# Tuning a minibinder against Alistipes adenylate kinase

Our target is adenylate kinase from Alistipes: MINIVLFGAPGCGKGTQAQRLKEHYGIDHVSTGEVIRDEIRRGTELGRSMEQYIREGRLAPDEIVIGMIANYVAGHKEAKGCIFDGFPRTTVQAEEFDRILAGHGLKVDIMVDIHVPEEELVKRILLRGKDSGRADDASEEVIRGRLDVYRKQTAVVADYYASQNKYASVDGVGTMDEVFGRIAAVIDGLK

We start from this minibinder: MTEEDVLYNQYEKFRDEVDEIMEAHGVEKVEDIASSAALKDLLALLKKKGALKDFREALIDAQ

The two are predicted to dock like this:
Amino acid sequence: MINIVLFGAPGCGKGTQAQRLKEHYGIDHVSTGEVIRDEIRRGTELGRSMEQYIREGRLAPDEIVIGMIANYVAGHKEAKGCIFDGFPRTTVQAEEFDRILAGHGLKVDIMVDIHVPEEELVKRILLRGKDSGRADDASEEVIRGRLDVYRKQTAVVADYYASQNKYASVDGVGTMDEVFGRIAAVIDGLK
Amino acid sequence: MTEEDVLYNQYEKFRDEVDEIMEAHGVEKVEDIASSAALKDLLALLKKKGALKDFREALIDAQ
Repeated sequence: MINIVLFGAPGCGKGTQAQRLKEHYGIDHVSTGEVIRDEIRRGTELGRSMEQYIREGRLAPDEIVIGMIANYVAGHKEAKGCIFDGFPRTTVQAEEFDRILAGHGLKVDIMVDIHVPEEELVKRILLRGKDSGRADDASEEVIRGRLDVYRKQTAVVADYYASQNKYASVDGVGTMDEVFGRIAAVIDGLK
Repeated sequence: MTEEDVLYNQYEKFRDEVDEIMEAHGVEKVEDIASSAALKDLLALLKKKGALKDFREALIDAQ
């Protein structure tokens, strides 16, 4: 049983790595967006509440997202483990996530943070947008601003798990196979 | 993806219109739209531009 919180800035290759980890370890991969869309589609009480916030263009209070994750964990407690993608994003969410898991005899085993230097991320994101024909200074400045916001948000969650010795930063520069090997080495080291 | 990322994407697409909304509400930074009365006008703009559905999908991923 292994539960992983997976972090990585836009352009880091997180989605590809998550899929490979799922296949390699035989564990689930779930994103917060998938959980939310499922709750909305099923018309649950939390789904209807979340849908109202989305219609108004707002983020929902933490307790709604936390409640949805609690429902997911309760329905999947027999799983071999899970990669959580997009949650937790705040210290409050991380504290409640630990409490939810502990209620099922589970825990977060590790937070893996895929680190790519800002200049490499900017390069990757600009290359993806080249077909738009709008790779100008404003686009680069916007990209850098978004990366700064992401780094600040990640730092609070990273500090929370680091205080429990459950944090690993993984070098995200290299081929997909090289990066996967670094992540797998961290996970295998938990044995 | 953060809420700020979602807002900055709309600003990049509709600069002139978003600037007008921001000026009308005294909002100096794009990220401050979400905590202001300007948000309602932004949603109306996105609906007019046919971009509201994509915005809401991105907002789900930003939760």

Every structure and binding effect we discuss comes from computation rather than measurement.

## 1. D5→Q

We begin with D5→Q, and predicted binding deteriorates relative to the starting design, our first template. D5, in the binder's first helix, forms a salt bridge with target R146, whereas glutamine only rests against that arginine. Losing the charge pairing is the likely cost.

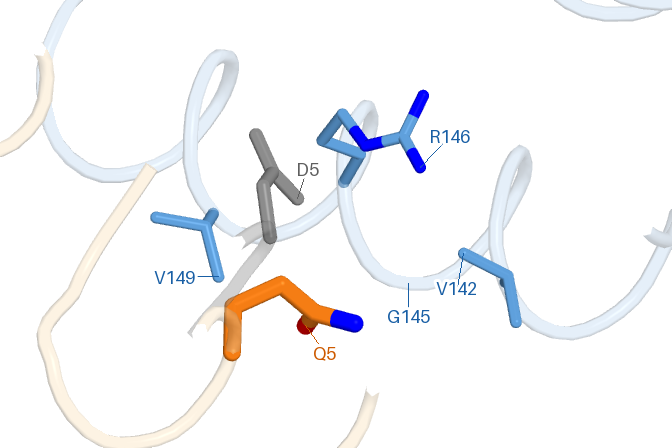
D5→Q near target R146, with the old side chain in gray, the new one in orange and target residues in blue. Here and below, any dashes link polar atoms that lie close in one sampled model; the description keeps to bonds found in a majority of the models.

## 2. D5→Y/I60→W

The D5→Y/I60→W variant is predicted to associate far less readily than the template. Binder I60, in the fifth helix, normally nestles against target G33, I36, R37 and I54. Tryptophan may crowd that site, and tyrosine removes the charge facing target R146, but we have no reliable pose and cannot apportion blame.

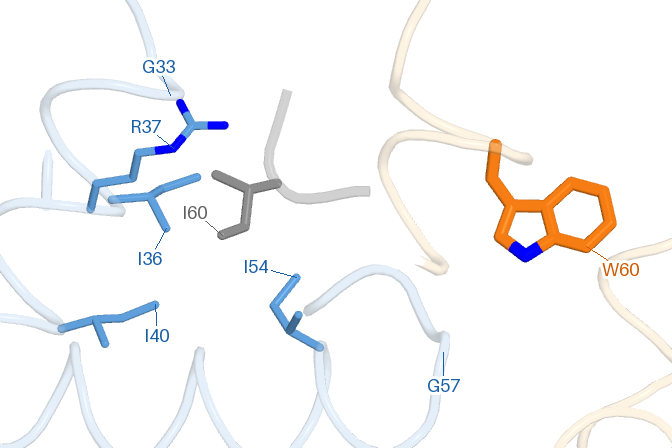
I60→W laid onto the earlier pose, near target G33, I36, R37 and I54.

## 3. A34→T/L59→Q

The A34→T/L59→Q change hurts predicted binding badly. Binder position 34 only grazes the target with either residue. Binder L59, however, lies against target I54, G57 and R58, while glutamine keeps just G57, adding a hydrogen bond to its backbone. That bond may be poor compensation for leucine's nonpolar coverage.

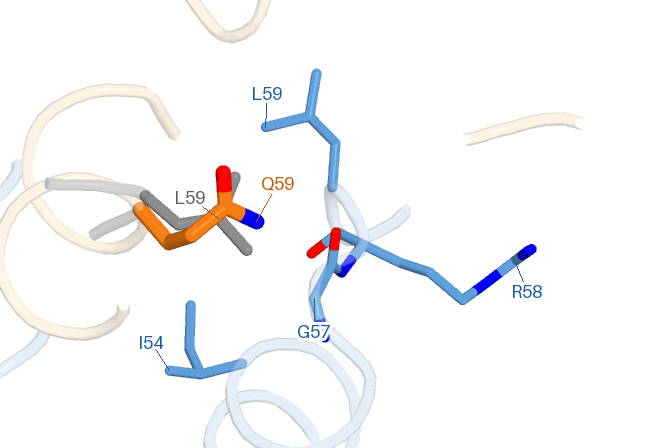
L59→Q beside target I54, G57 and R58.

## 4. R15→W/Q63→F

In terms of predicted binding, R15→W/Q63→F is a long step backward. Binder R15 has no lasting contact here, but the terminal Q63 touches target I36, M50, I54 and L59 and hydrogen-bonds to the backbone of R58 and A60. Phenylalanine has no amide to offer, which may matter, although the variant cannot be placed with confidence.

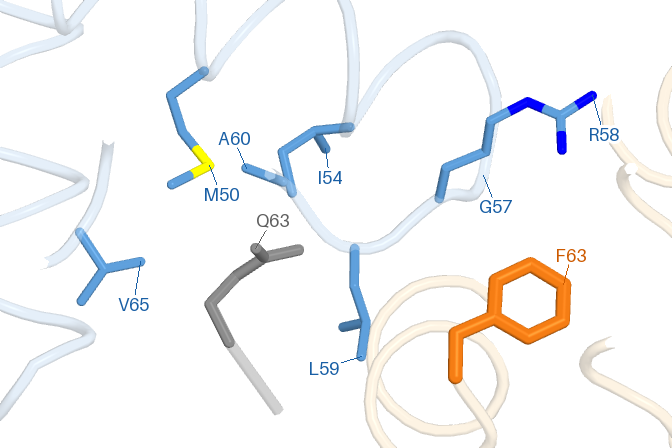
Q63→F laid onto the earlier pose, near target M50, I54, R58 and A60.

## 5. A62→E

If the binder takes on A62→E, its engagement will likely be severely impaired. Binder A62 only brushes target L59 and R89. You might expect glutamate to welcome a nearby arginine, yet no dependable pose emerges. Perhaps the longer side chain lacks room, though the contacts cannot tell us.

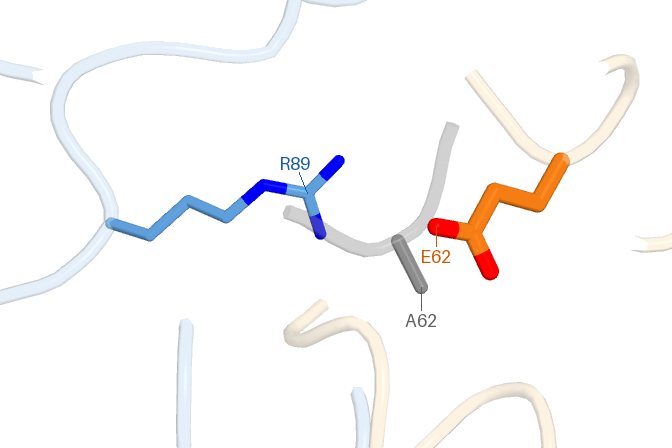
A62→E laid onto the earlier pose, near target R89.

## 6. Y8→F/I60→R

Next comes Y8→F/I60→R, and predicted binding deteriorates sharply. Binder Y8 has no stable contact in this template, while arginine at 60 would bring a long, charged chain to a largely nonpolar site beside target R37. The pose is again uncertain. Bulk at 60 is a suspect here and in round 2, but neither round isolates it.

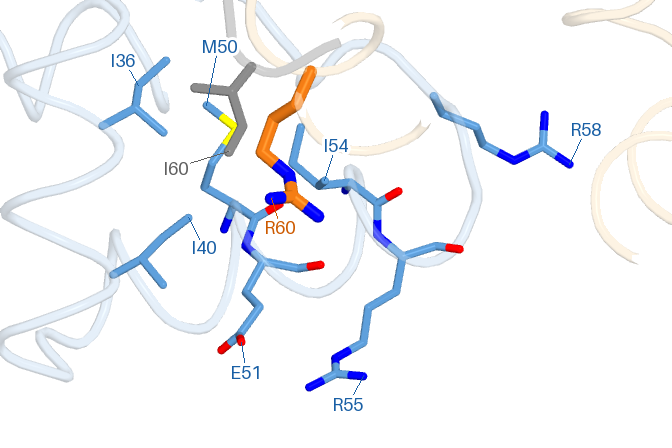
I60→R laid onto the earlier pose, near target I36, M50 and I54.

## 7. E23→K

The E23→K variant is predicted to associate less readily than the template. In the binder's second helix, neither glutamate nor lysine at this position stays in touch with the target. The pose shifts after the charge reversal, but the contacts do not explain the loss.

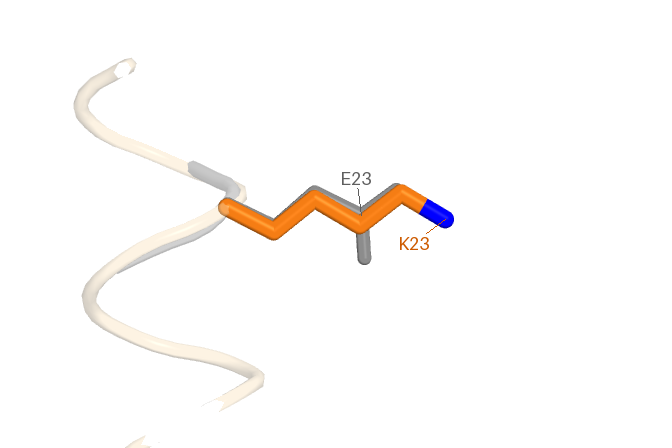
E23→K, with the old binder laid onto the new pose and no target residue close enough to draw.

## 8. E3→Q

The E3→Q change helps predicted binding. Like glutamate, glutamine at binder position 3 rests on target L59, but it adds a hydrogen bond to the backbone of target G57. Its amide can donate to a carbonyl, as a carboxylate cannot, which plausibly explains the gain. Binder E12 also settles against target V142. This becomes our template.

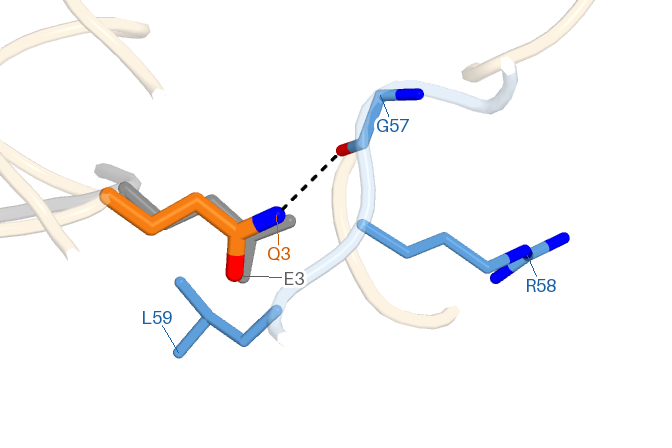
E3→Q beside target G57, R58 and L59.

## 9. Q3→Y/D19→E

For predicted binding, Q3→Y/D19→E is an improvement over that template. Tyrosine keeps the hydrogen bond to target G57 and now lies against both G57 and L59, while binder A62 and Q63 gain backbone hydrogen bonds to target R89. A ring with a hydroxyl seems suited to this loop. Binder position 19 remains away from the interface, though we cannot exclude a contribution. We carry both substitutions forward.

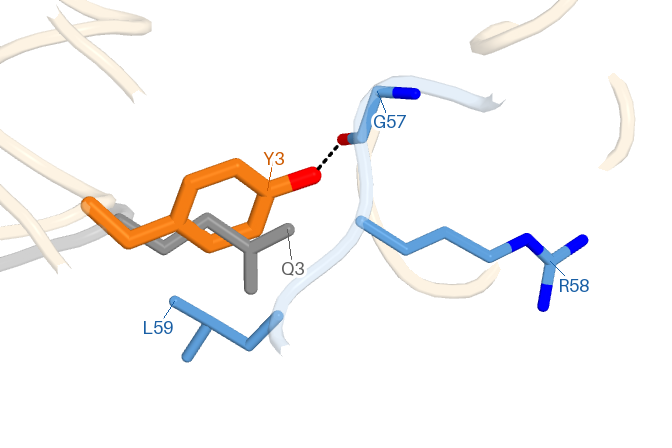
Q3→Y beside target G57, R58 and L59.

## 10. N9→E/Q63→M

With N9→E/Q63→M, engagement will likely be impaired. Binder position 9 only skims target R146 before and after. Methionine at 63 still touches target I36, M50 and L59, but loses I54 and the hydrogen bonds to R58, A60 and R89. Binder E4 also leaves target V149 and Q153. As in round 4, we might infer that this site wants polar bonding alongside packing.

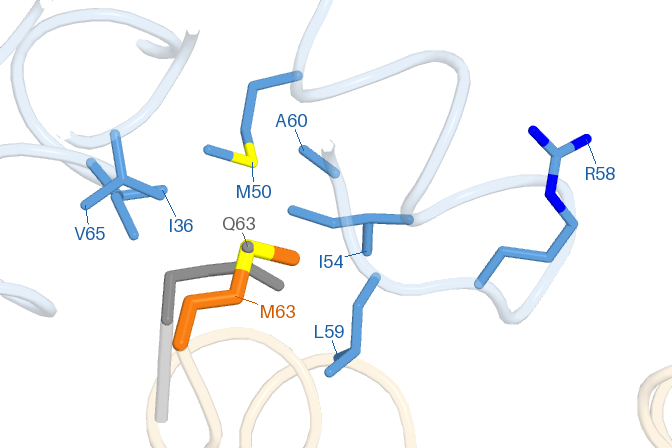
Q63→M among target I36, M50, I54, R58 and A60.

## 11. D5→P/R15→T

Now D5→P/R15→T: predicted binding deteriorates greatly. Proline trades the salt bridge with target R146 for simple contact with R146 and V149, and it may distort the binder's first helix. Consistent with that, binder E4 loses target V149 and Q153, and binder Y8 loses V142. Threonine at 15 gives up only faint contact with target D136 and A138.

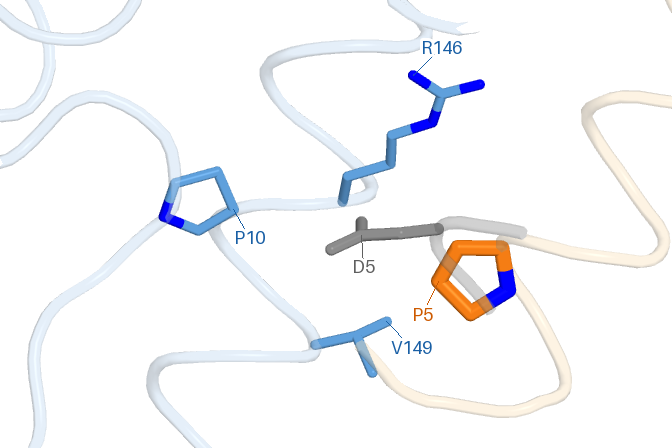
D5→P near target P10, R146 and V149.

## 12. E4→A/E31→P

The E4→A/E31→P variant is predicted to associate more readily than the template. Alanine at binder position 4 keeps the contact with target V149 but drops the hydrogen bond to Q153. Position 31, in the binder's third helix, still just grazes V149. Removing acids near a valine could help, but the contacts offer no clear explanation: binder Y3 even loses its packing against target G57, and binder A62 its bond to R89. Both substitutions join the template.

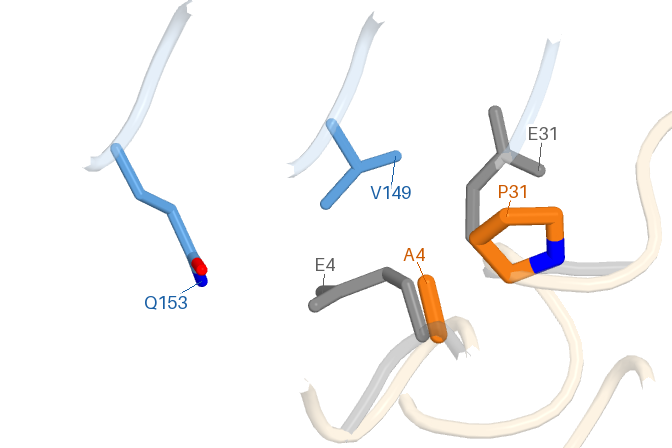
E4→A/E31→P near target V149 and Q153.

## 13. M1→E/L59→W

The M1→E/L59→W change hurts predicted binding substantially. Binder residue 1 keeps its backbone hydrogen bond to target R89. Tryptophan retains leucine's partners, reaches target L59 and bonds to the backbone of target G57 and R58. But binder Y3 loses its hydrogen bond to G57, and binder F55 its contact there. The large ring may be displacing useful neighbors.

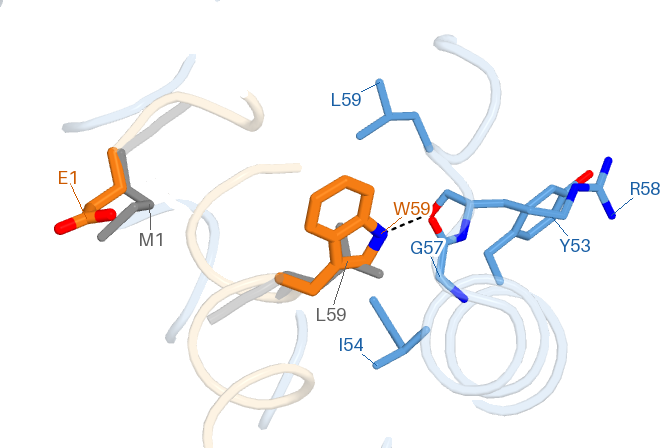
M1→E/L59→W, with target I54, G57, R58 and L59.

## 14. E23→K/K53→E

E23→K/K53→E is roughly neither a gain nor a loss in predicted binding, so we keep the template. Neither binder position holds a target contact, before or after. The reversals cancel in net charge, which might explain the contrast with round 7, but the template has also changed since then.

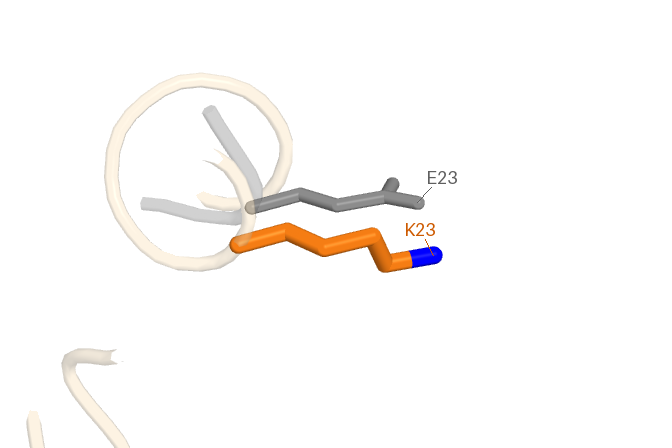
E23→K, with no target residue close enough to draw.

## 15. A4→Y/I60→A

If the binder takes on A4→Y/I60→A, its engagement will likely be impaired. Tyrosine extends from target V149 to Q153, but alanine at 60 hardly reaches target G33, I36, R37 and I54. Binder E57 also loses its salt bridge and hydrogen bond with R37. An underfilled site at 60 is the plausible cause, although the two effects are not separated.

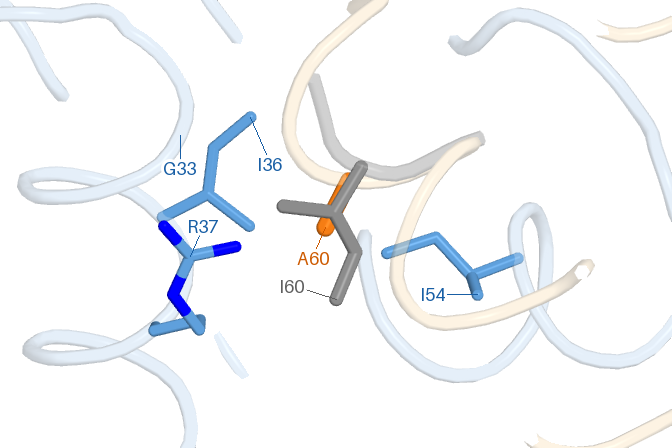
I60→A facing target G33, I36, R37 and I54.

## 16. L43→F/D61→P

With L43→F/D61→P, predicted binding deteriorates steeply. Binder L43 normally sits against target E56 and G57, and binder D61 makes a salt bridge with target R37 and a backbone hydrogen bond to R89. Phenylalanine adds bulk, while proline removes the charge and may disrupt the fifth helix. Without a trustworthy pose, either could be responsible.

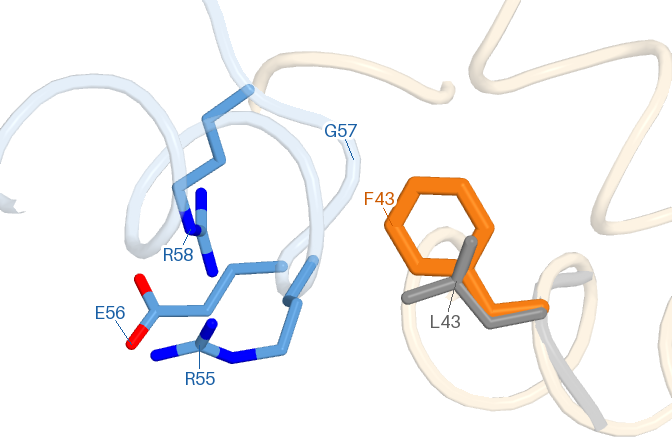
L43→F laid onto the earlier pose, near target R55, E56, G57 and R58.

## What this target wants

Our best design comes from round 12 and carries E3→Y/E4→A/D19→E/E31→P. It has a confidently modelled interface and is predicted to bind far better than the start.

Here is its sequence: MTYADVLYNQYEKFRDEVEEIMEAHGVEKVPDIASSAALKDLLALLKKKGALKDFREALIDAQ

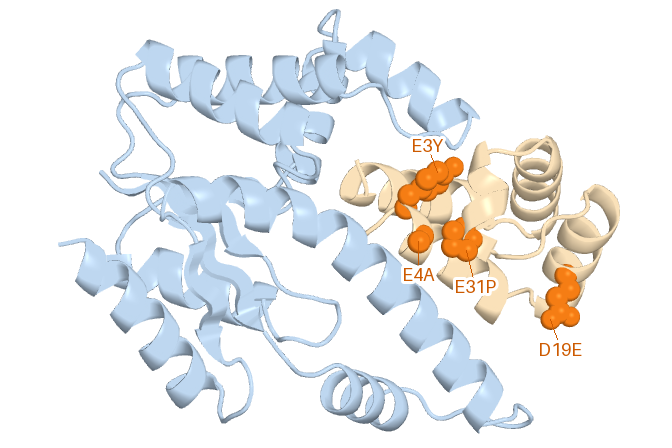
The final complex, with the target in pale blue, the binder in pale orange and side chains that differ from the start as orange spheres.

At the target's G57–L59 loop, the predictions favor a neutral hydrogen-bond donor at binder position 3, with tyrosine in the best design. Around target I36 and I54, they favor medium-sized nonpolar side chains, binder L59 and I60, together with Q63, which both packs and bonds to the target's backbone. Small residues appear to suit binder positions 4 and 62.

The predictions also favor keeping acids near the target's arginines. Binder E57 and D61 pair with target R37, and every variant replacing binder D5 fares worse, although in the final model D5 only rests against target R146 while binder E12 makes the salt bridge.

What should we avoid? With the caution that most substitutions come in pairs, the predictions discourage large side chains at binder positions 59 and 60, glutamine at 59, alanine at 60, glutamate at 62, a nonpolar residue at 63, and proline in the helices that carry the interface.